# An antibody Fv against a bacterial M15 peptidase

This site on a bacterial M15 peptidase posed a mixed chemical problem. Its strands and loops offered nonpolar side chains to cover and backbone groups to hydrogen-bond, with charges of both signs close by.

Target sequence: MKRLNDFQLSKHFNLREFMCPCCGRVKIYPDLIEALELLRKYIGAKPIYITSGYRCPEHNRAIGGAPDSDHLYGYAADIVVEGMSGAALALAATAFPTLIKRIGTYDGNSEMVHIGIQDRSPLPSRWGPVWSEQERDDKNA

Starting Fv: VH: EVKLVESGGGLVQPGGSLSLSCAASGFFFRAYFMTWVRQPPGKALEWLALITNSSHGGTTEYSASVKGRFTISRDNSQSILYLQMNALRAEDSATYYCTRGQNGYYESDYWGQGTTLTVSS VL: DIQMTQSPASLSVSVGETVTITCRATKNVNDFLAWYQQKQGRSPQLLVYAADELEDGVPSRFSGSGSGTQFSLRINSLQSEDFGNYYCQHFMHLRSTFGGGTKLEIK

This is the structural model for those sequences.
């Protein structure tokens, strides 16, 4: 018997890493996986931990997620890399602007980065403390 | 090497309070869900509480038996998991285990050695 | 909460026999189910995760099966070191319940 969502999407990423932890449902797009593989190679082939992928509506609401979160649609992953700051990881993600459209950082978590593959204008494409005030203001929605 | 070391157990009077801690090392603590599980002497394992990673909001879940009395929390900078226990009762007497969720879930792939709480008058 | 009914509560068998322990969930838990072994005086150890995946270092005589609401742990060719207590656990919806346990005694 195969595990739920046990499907290798690429060399380093399995579908199960992106499922909602409350119910096992998943949505994912090839562009997100391609973005993650390119980023992984760019940062020196360091493992990328997917700390959140798809979130079902019930779970997203329960954790206080945005009502129109990228995670609801499978457009995004929250990631961390051992030994890298969120600032360094976010900067690395800017190297792939055709795939990575949105890059978020968070107060109180200096290592986690949100990457999204879908332009959500007028929603911001950059947010959180890593970005300069000008970068955040120019892209606020 | 993954290690989980519980501490803070002891003897407490009914109605009292006690805080347990669990020092974690050898893994990327903040990426993992963490749990507390207890086992009264000679009885089955009982799940008590879960705390998620920050990507899932650090949200918590509690068994009905402890909700409102126990609080799970974590300090990601120090890699410590906590359990604050209030309004303790005789039935809370047990060995308390800290566990790590496998691959960011709560299948408990690593367990501490446990710390023992005795509630008696 | 989803409850786990584990059976049998105890079992007395000889070395070399095959045993099966079952767990039944009151609602679907997908493959969000684990099995643990606990020897006297020790912490539990993970045997099986995702219903049927063996944890590293677990002998191949152990196997898990099932999905949804019905699950089994099978031990082929029982060894003397296999006695102890066995527990199933689900973790659907970020909540969890253990089964009541199975005490496995060597005859």

Binding was never measured; all structures and outcomes were computed predictions. Numbering ran sequentially along each chain rather than by an antibody scheme. Each round was compared with the template, the best design up to that point.

## The heavy chain at the target's strands

Round 1 introduced heavy-chain Y32W/N53S/S55G, and the binder was predicted to bind much less strongly. In CDR-H1, Y32 had grazed target Y49. In CDR-H2, N53 had hydrogen-bonded to the target T51 backbone, while S55 had bonded to target T51 and R55 and rested against S52 and D78. The variant had no reliable pose, and no single mutation could be blamed.

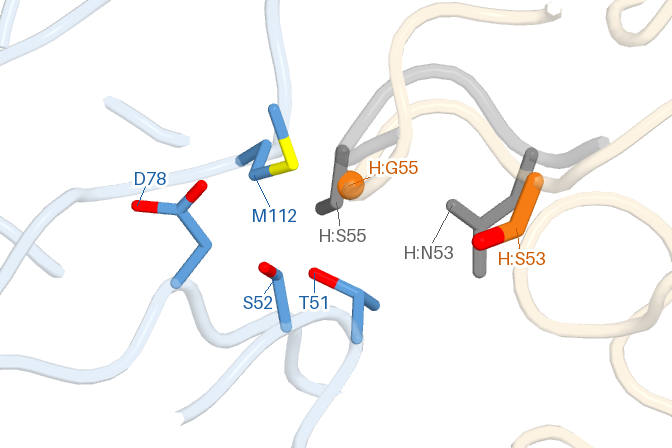
Heavy-chain S55G and N53S near target T51, S52 and D78, with old side chains gray, new ones orange and target residues blue. Throughout, dashed lines are the polar contacts of just the one model drawn; a bond that most other predictions lack is treated as absent in the text.

In round 2, heavy-chain N53G/Y105N gave a severely compromised predicted affinity. It removed the N53 amide and a CDR-H3 ring that had covered target M19 and P21. Either loss might explain why no dependable complex emerged.

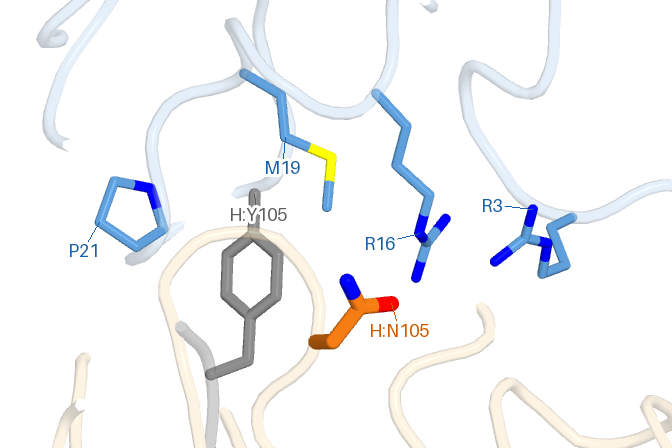
Heavy-chain Y105N, laid onto the earlier design's pose, near target R16, M19 and P21.

When heavy-chain S55N was introduced in round 3, the modelled complex was far weaker. With this mutation alone, the binder could not be placed with confidence. Serine had fitted closely against target T51, S52 and D78, so the larger amide probably lacked room.

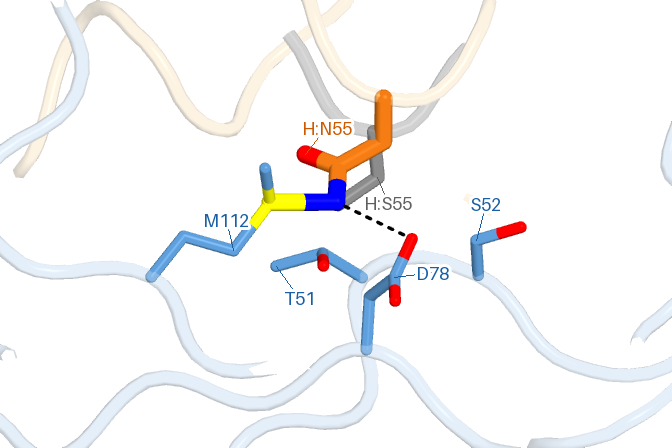
Heavy-chain S55N beside target T51, S52 and D78.

Under heavy-chain R30E/S55R and light-chain F32S in round 4, the predicted interface became much weaker, with no trustworthy pose. Heavy-chain R30, in CDR-H1, had formed a salt bridge with target E111, which glutamate would be expected to repel. Light-chain F32, in CDR-L1, had covered target L4, M19 and C23, and serine offered little nonpolar surface. Arginine may also have crowded heavy-chain position 55.

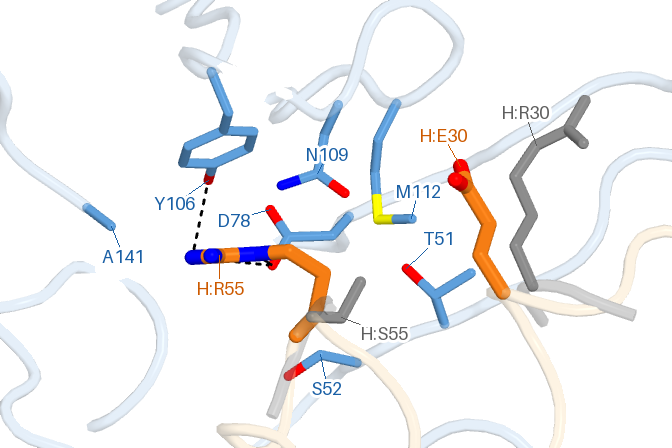
Heavy-chain S55R and R30E, with target T51, S52, D78 and N109.

## The light-chain loops and CDR-H1

Round 5 altered the binder by light-chain E53R, and its predicted grip tightened. This CDR-L2 glutamate had lain against target R3, close to the like-charged D6. Arginine kept the R3 contact and formed a salt bridge with D6, which apparently outweighed the new proximity of two positive charges. The variant became the template.

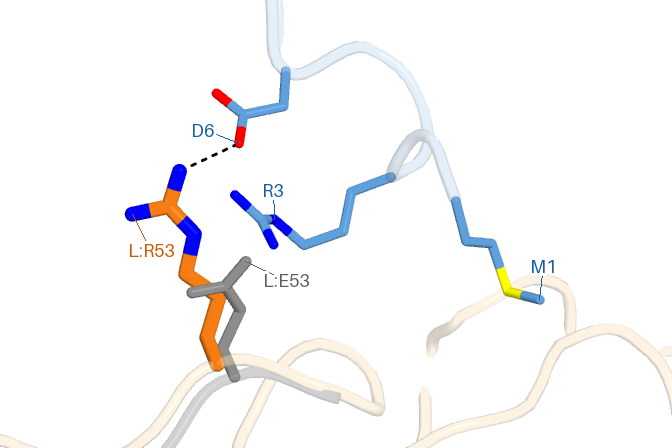
Light-chain E53R with target M1, R3 and D6.

In round 6, heavy-chain F28W made for a far worse binder in the prediction. The CDR-H1 phenylalanine had lain across target Y49, V80, V81, E82 and E111. Tryptophan added a hydrogen bond to E111 but left Y49, and heavy-chain N53 lost its bond to target T51. The bulkier ring may have shifted the neighboring loop.

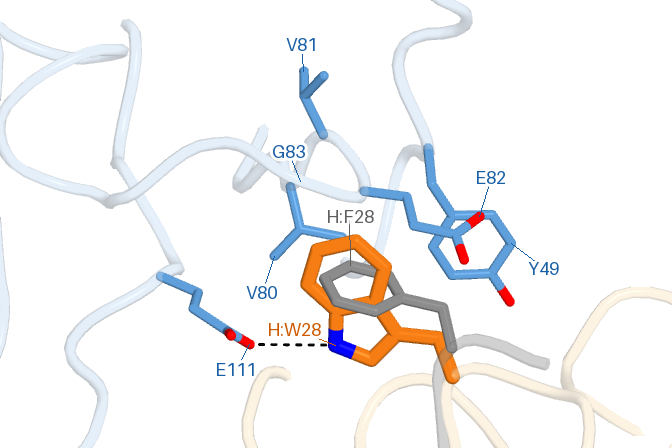
Heavy-chain F28W among target Y49, V80, V81, E82 and E111.

Bearing heavy-chain Y32H/N53H in round 7, the binder was expected to bind much less strongly. The histidines replaced a ring resting on target Y49 and the amide bonded to target T51, and no convincing pose remained. Three unsuccessful variants had now replaced N53, which suggested that it mattered, although it was never mutated alone.

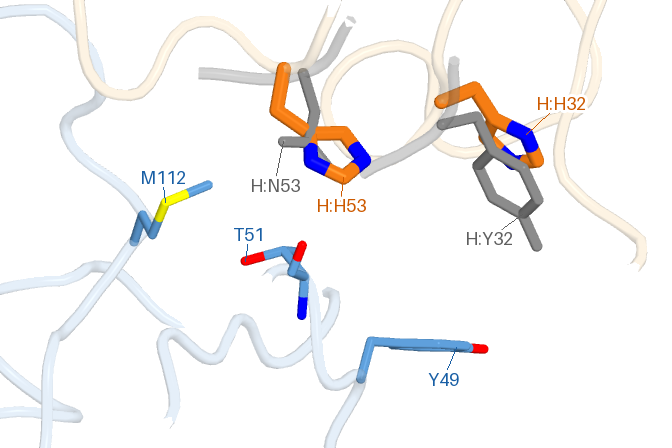
Heavy-chain N53H and Y32H near target Y49 and T51.

In round 8, light-chain N30R/H93N improved the computed affinity. In CDR-L1, R30 kept the hydrogen bond to the target C23 backbone but no longer rested on L4. In CDR-L3, N93 kept only the backbone-to-backbone bond of two bonds to target C22. Target R16 changed salt-bridge partners, from light-chain D31 to heavy-chain E107. These exchanges did not clearly explain the gain, but both mutations were carried forward.

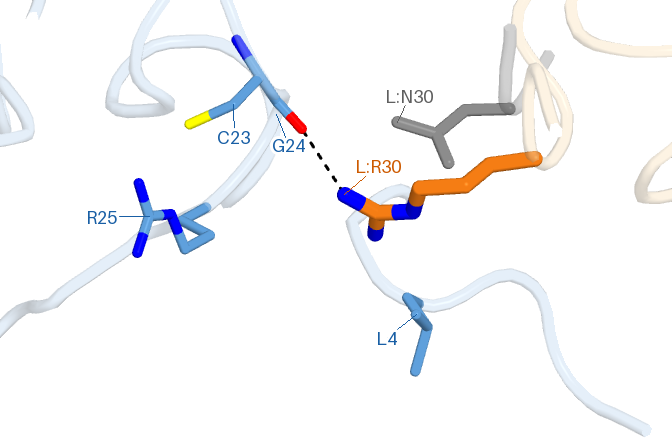
Light-chain N30R beside target L4, C23, G24 and R25.

With heavy-chain A31V in round 9, the predicted complex was tighter. Alanine at this CDR-H1 position had touched only target Y49, whereas valine also reached T51 and V80. A small, branched hydrophobe probably filled spare space over these strands. Valine joined the template.

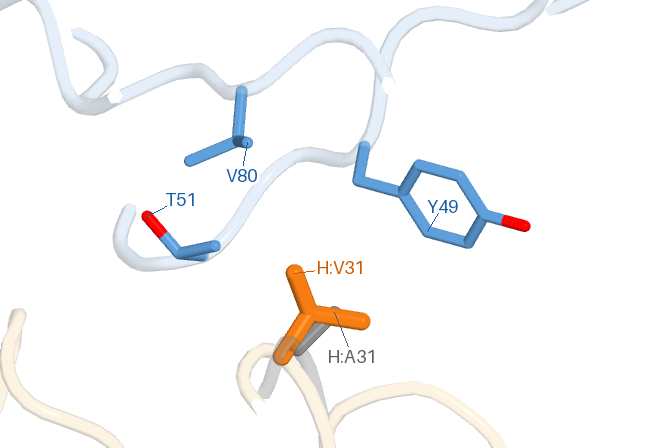
Heavy-chain A31V against target Y49, T51 and V80.

## CDR-H2, CDR-H3 and their neighbors

Under heavy-chain S55G/N103R in round 10, the modelled interface became stronger. Glycine gave up serine's contacts with target T51 and D78, but its backbone bonded to target S52 and R55. In CDR-H3, N103 had only brushed target E17 and Y49, whereas the longer arginine lay against Y49 and bonded to the I50 backbone. Both were kept, with the credit undivided. Glycine was thus acceptable here, hinting that the trouble in round 1 involved its companion mutations.

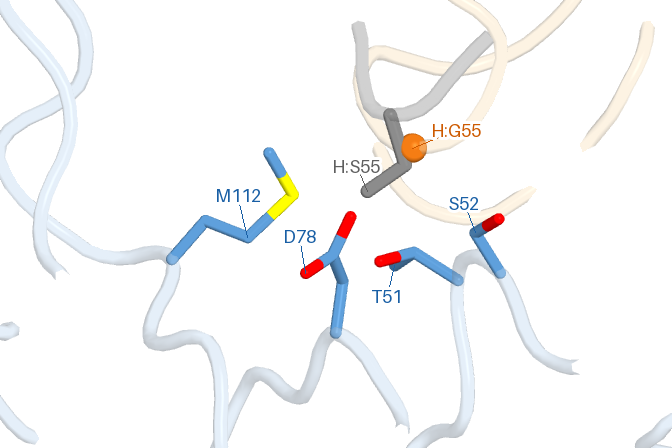
Heavy-chain S55G near target T51, S52 and D78.

Round 11 altered the binder by heavy-chain Y106I and light-chain R30F/D31I, and its predicted grip loosened greatly. In CDR-H3, I106 retained target P21 but lost M19. Light-chain F30 lost the bond to target C23 and found no lasting contact. Light-chain D31 had by then regained its bonds to target R16 and the L4 backbone, whereas isoleucine merely leaned on L4. Nonpolar side chains could not replace those polar links, a likely part of the cost.

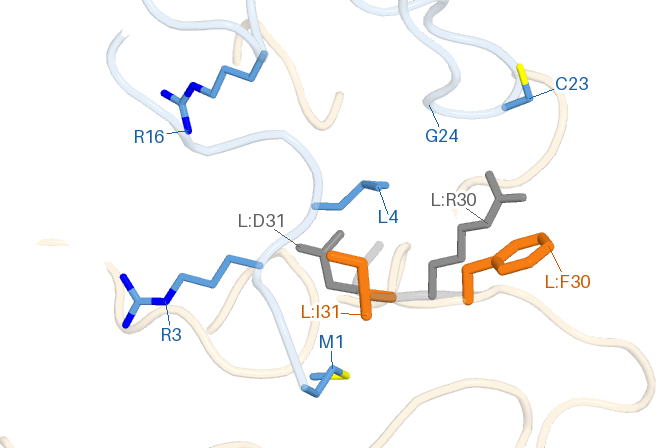
Light-chain D31I and R30F with target L4, R16 and C23.

In round 12, heavy-chain F28R made for a much worse predicted binder. Arginine still touched target Y49 and formed a salt bridge with E82, but it left V80 and V81. Together with round 6, this suggested that phenylalanine's fit was worth more than an added polar bond.

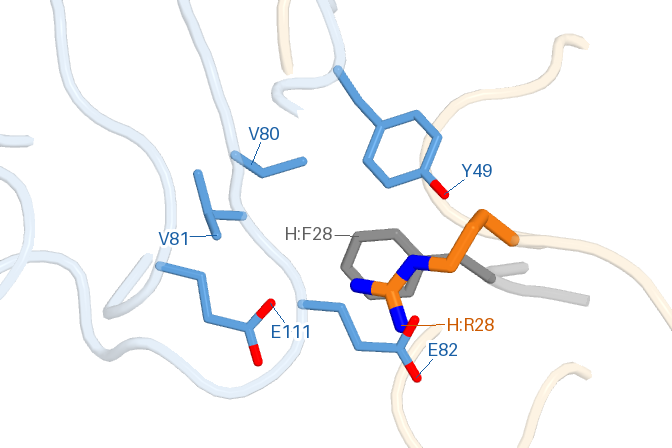
Heavy-chain F28R with target Y49, V80, V81 and E82.

Bearing heavy-chain G58S/E107S and light-chain M92F in round 13, the binder was predicted to bind more strongly. Neither heavy-chain position, in CDR-H2 and CDR-H3 respectively, held a persistent target contact before or after. In CDR-L3, methionine had skimmed target C22 and C23, while phenylalanine settled against C23. That packing was a plausible but unisolated cause, and all three mutations entered the template.

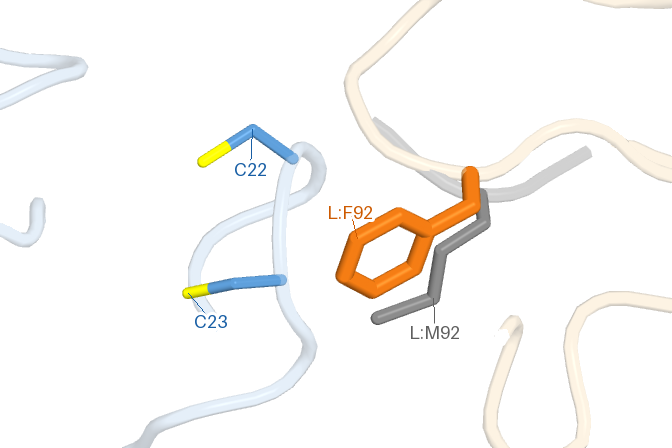
Light-chain M92F beside target C22 and C23.

In round 14, heavy-chain H56D/R103I compromised the computed affinity. In CDR-H2, H56 had nestled against target P21, S52 and H59, hydrogen-bonding to H59 and the T51 backbone. The shorter aspartate only grazed target I63. Isoleucine kept the contact with target Y49 but could not make arginine's bond to I50. Both losses may have contributed, and the template stayed unchanged.

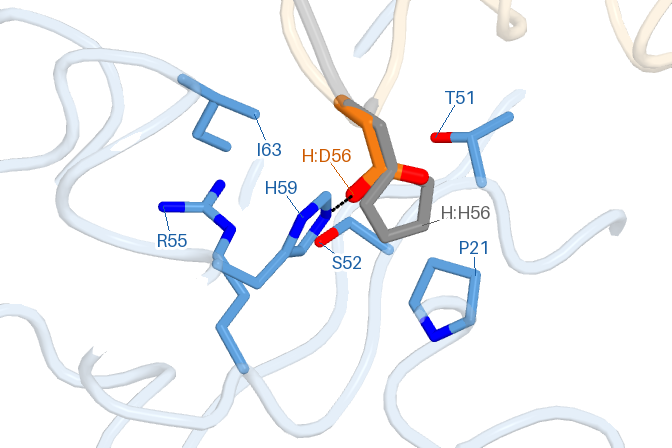
Heavy-chain H56D among target P21, T51, S52, H59 and I63.

## What the target wanted

The best design came from round 13 and was predicted to bind far better than the start, with a confidently modelled interface. It carried heavy-chain A31V/S55G/G58S/N103R/E107S and light-chain N30R/E53R/M92F/H93N.

Final Fv: VH: EVKLVESGGGLVQPGGSLSLSCAASGFFFRVYFMTWVRQPPGKALEWLALITNSGHGSTTEYSASVKGRFTISRDNSQSILYLQMNALRAEDSATYYCTRGQRGYYSSDYWGQGTTLTVSS VL: DIQMTQSPASLSVSVGETVTITCRATKNVRDFLAWYQQKQGRSPQLLVYAADRLEDGVPSRFSGSGSGTQFSLRINSLQSEDFGNYYCQHFFNLRSTFGGGTKLEIK

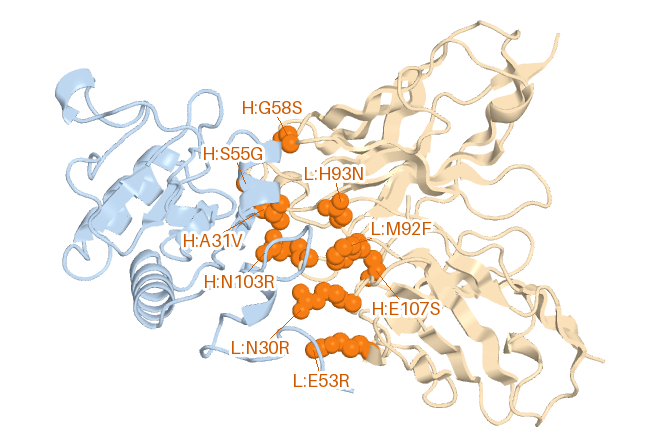
The final complex, with the target pale blue, the binder pale orange and side chains differing from the start as orange spheres.

The predictions favored closely fitted nonpolar groups over the target's Y49 patch: phenylalanine at heavy-chain 28 and valine at 31. They also favored light-chain arginine 53 opposite target D6. Each of these preferences rested on single mutations.

Combined mutations gave more tentative support to heavy-chain N53, H56 and R103 as hydrogen-bond donors to the backbone of target I50 and T51, with glycine or serine at heavy-chain 55. The favored designs also covered the target's M19 to C23 loop with aromatic rings, at heavy-chain 106 and light-chain 32 and 92. They kept a donor at light-chain 30, and paired heavy-chain R30 and light-chain D31 with target E111 and R16.

The predictions argued against enlarging heavy-chain 55, putting tryptophan or arginine at heavy-chain 28, and trading established polar links for hydrophobic side chains.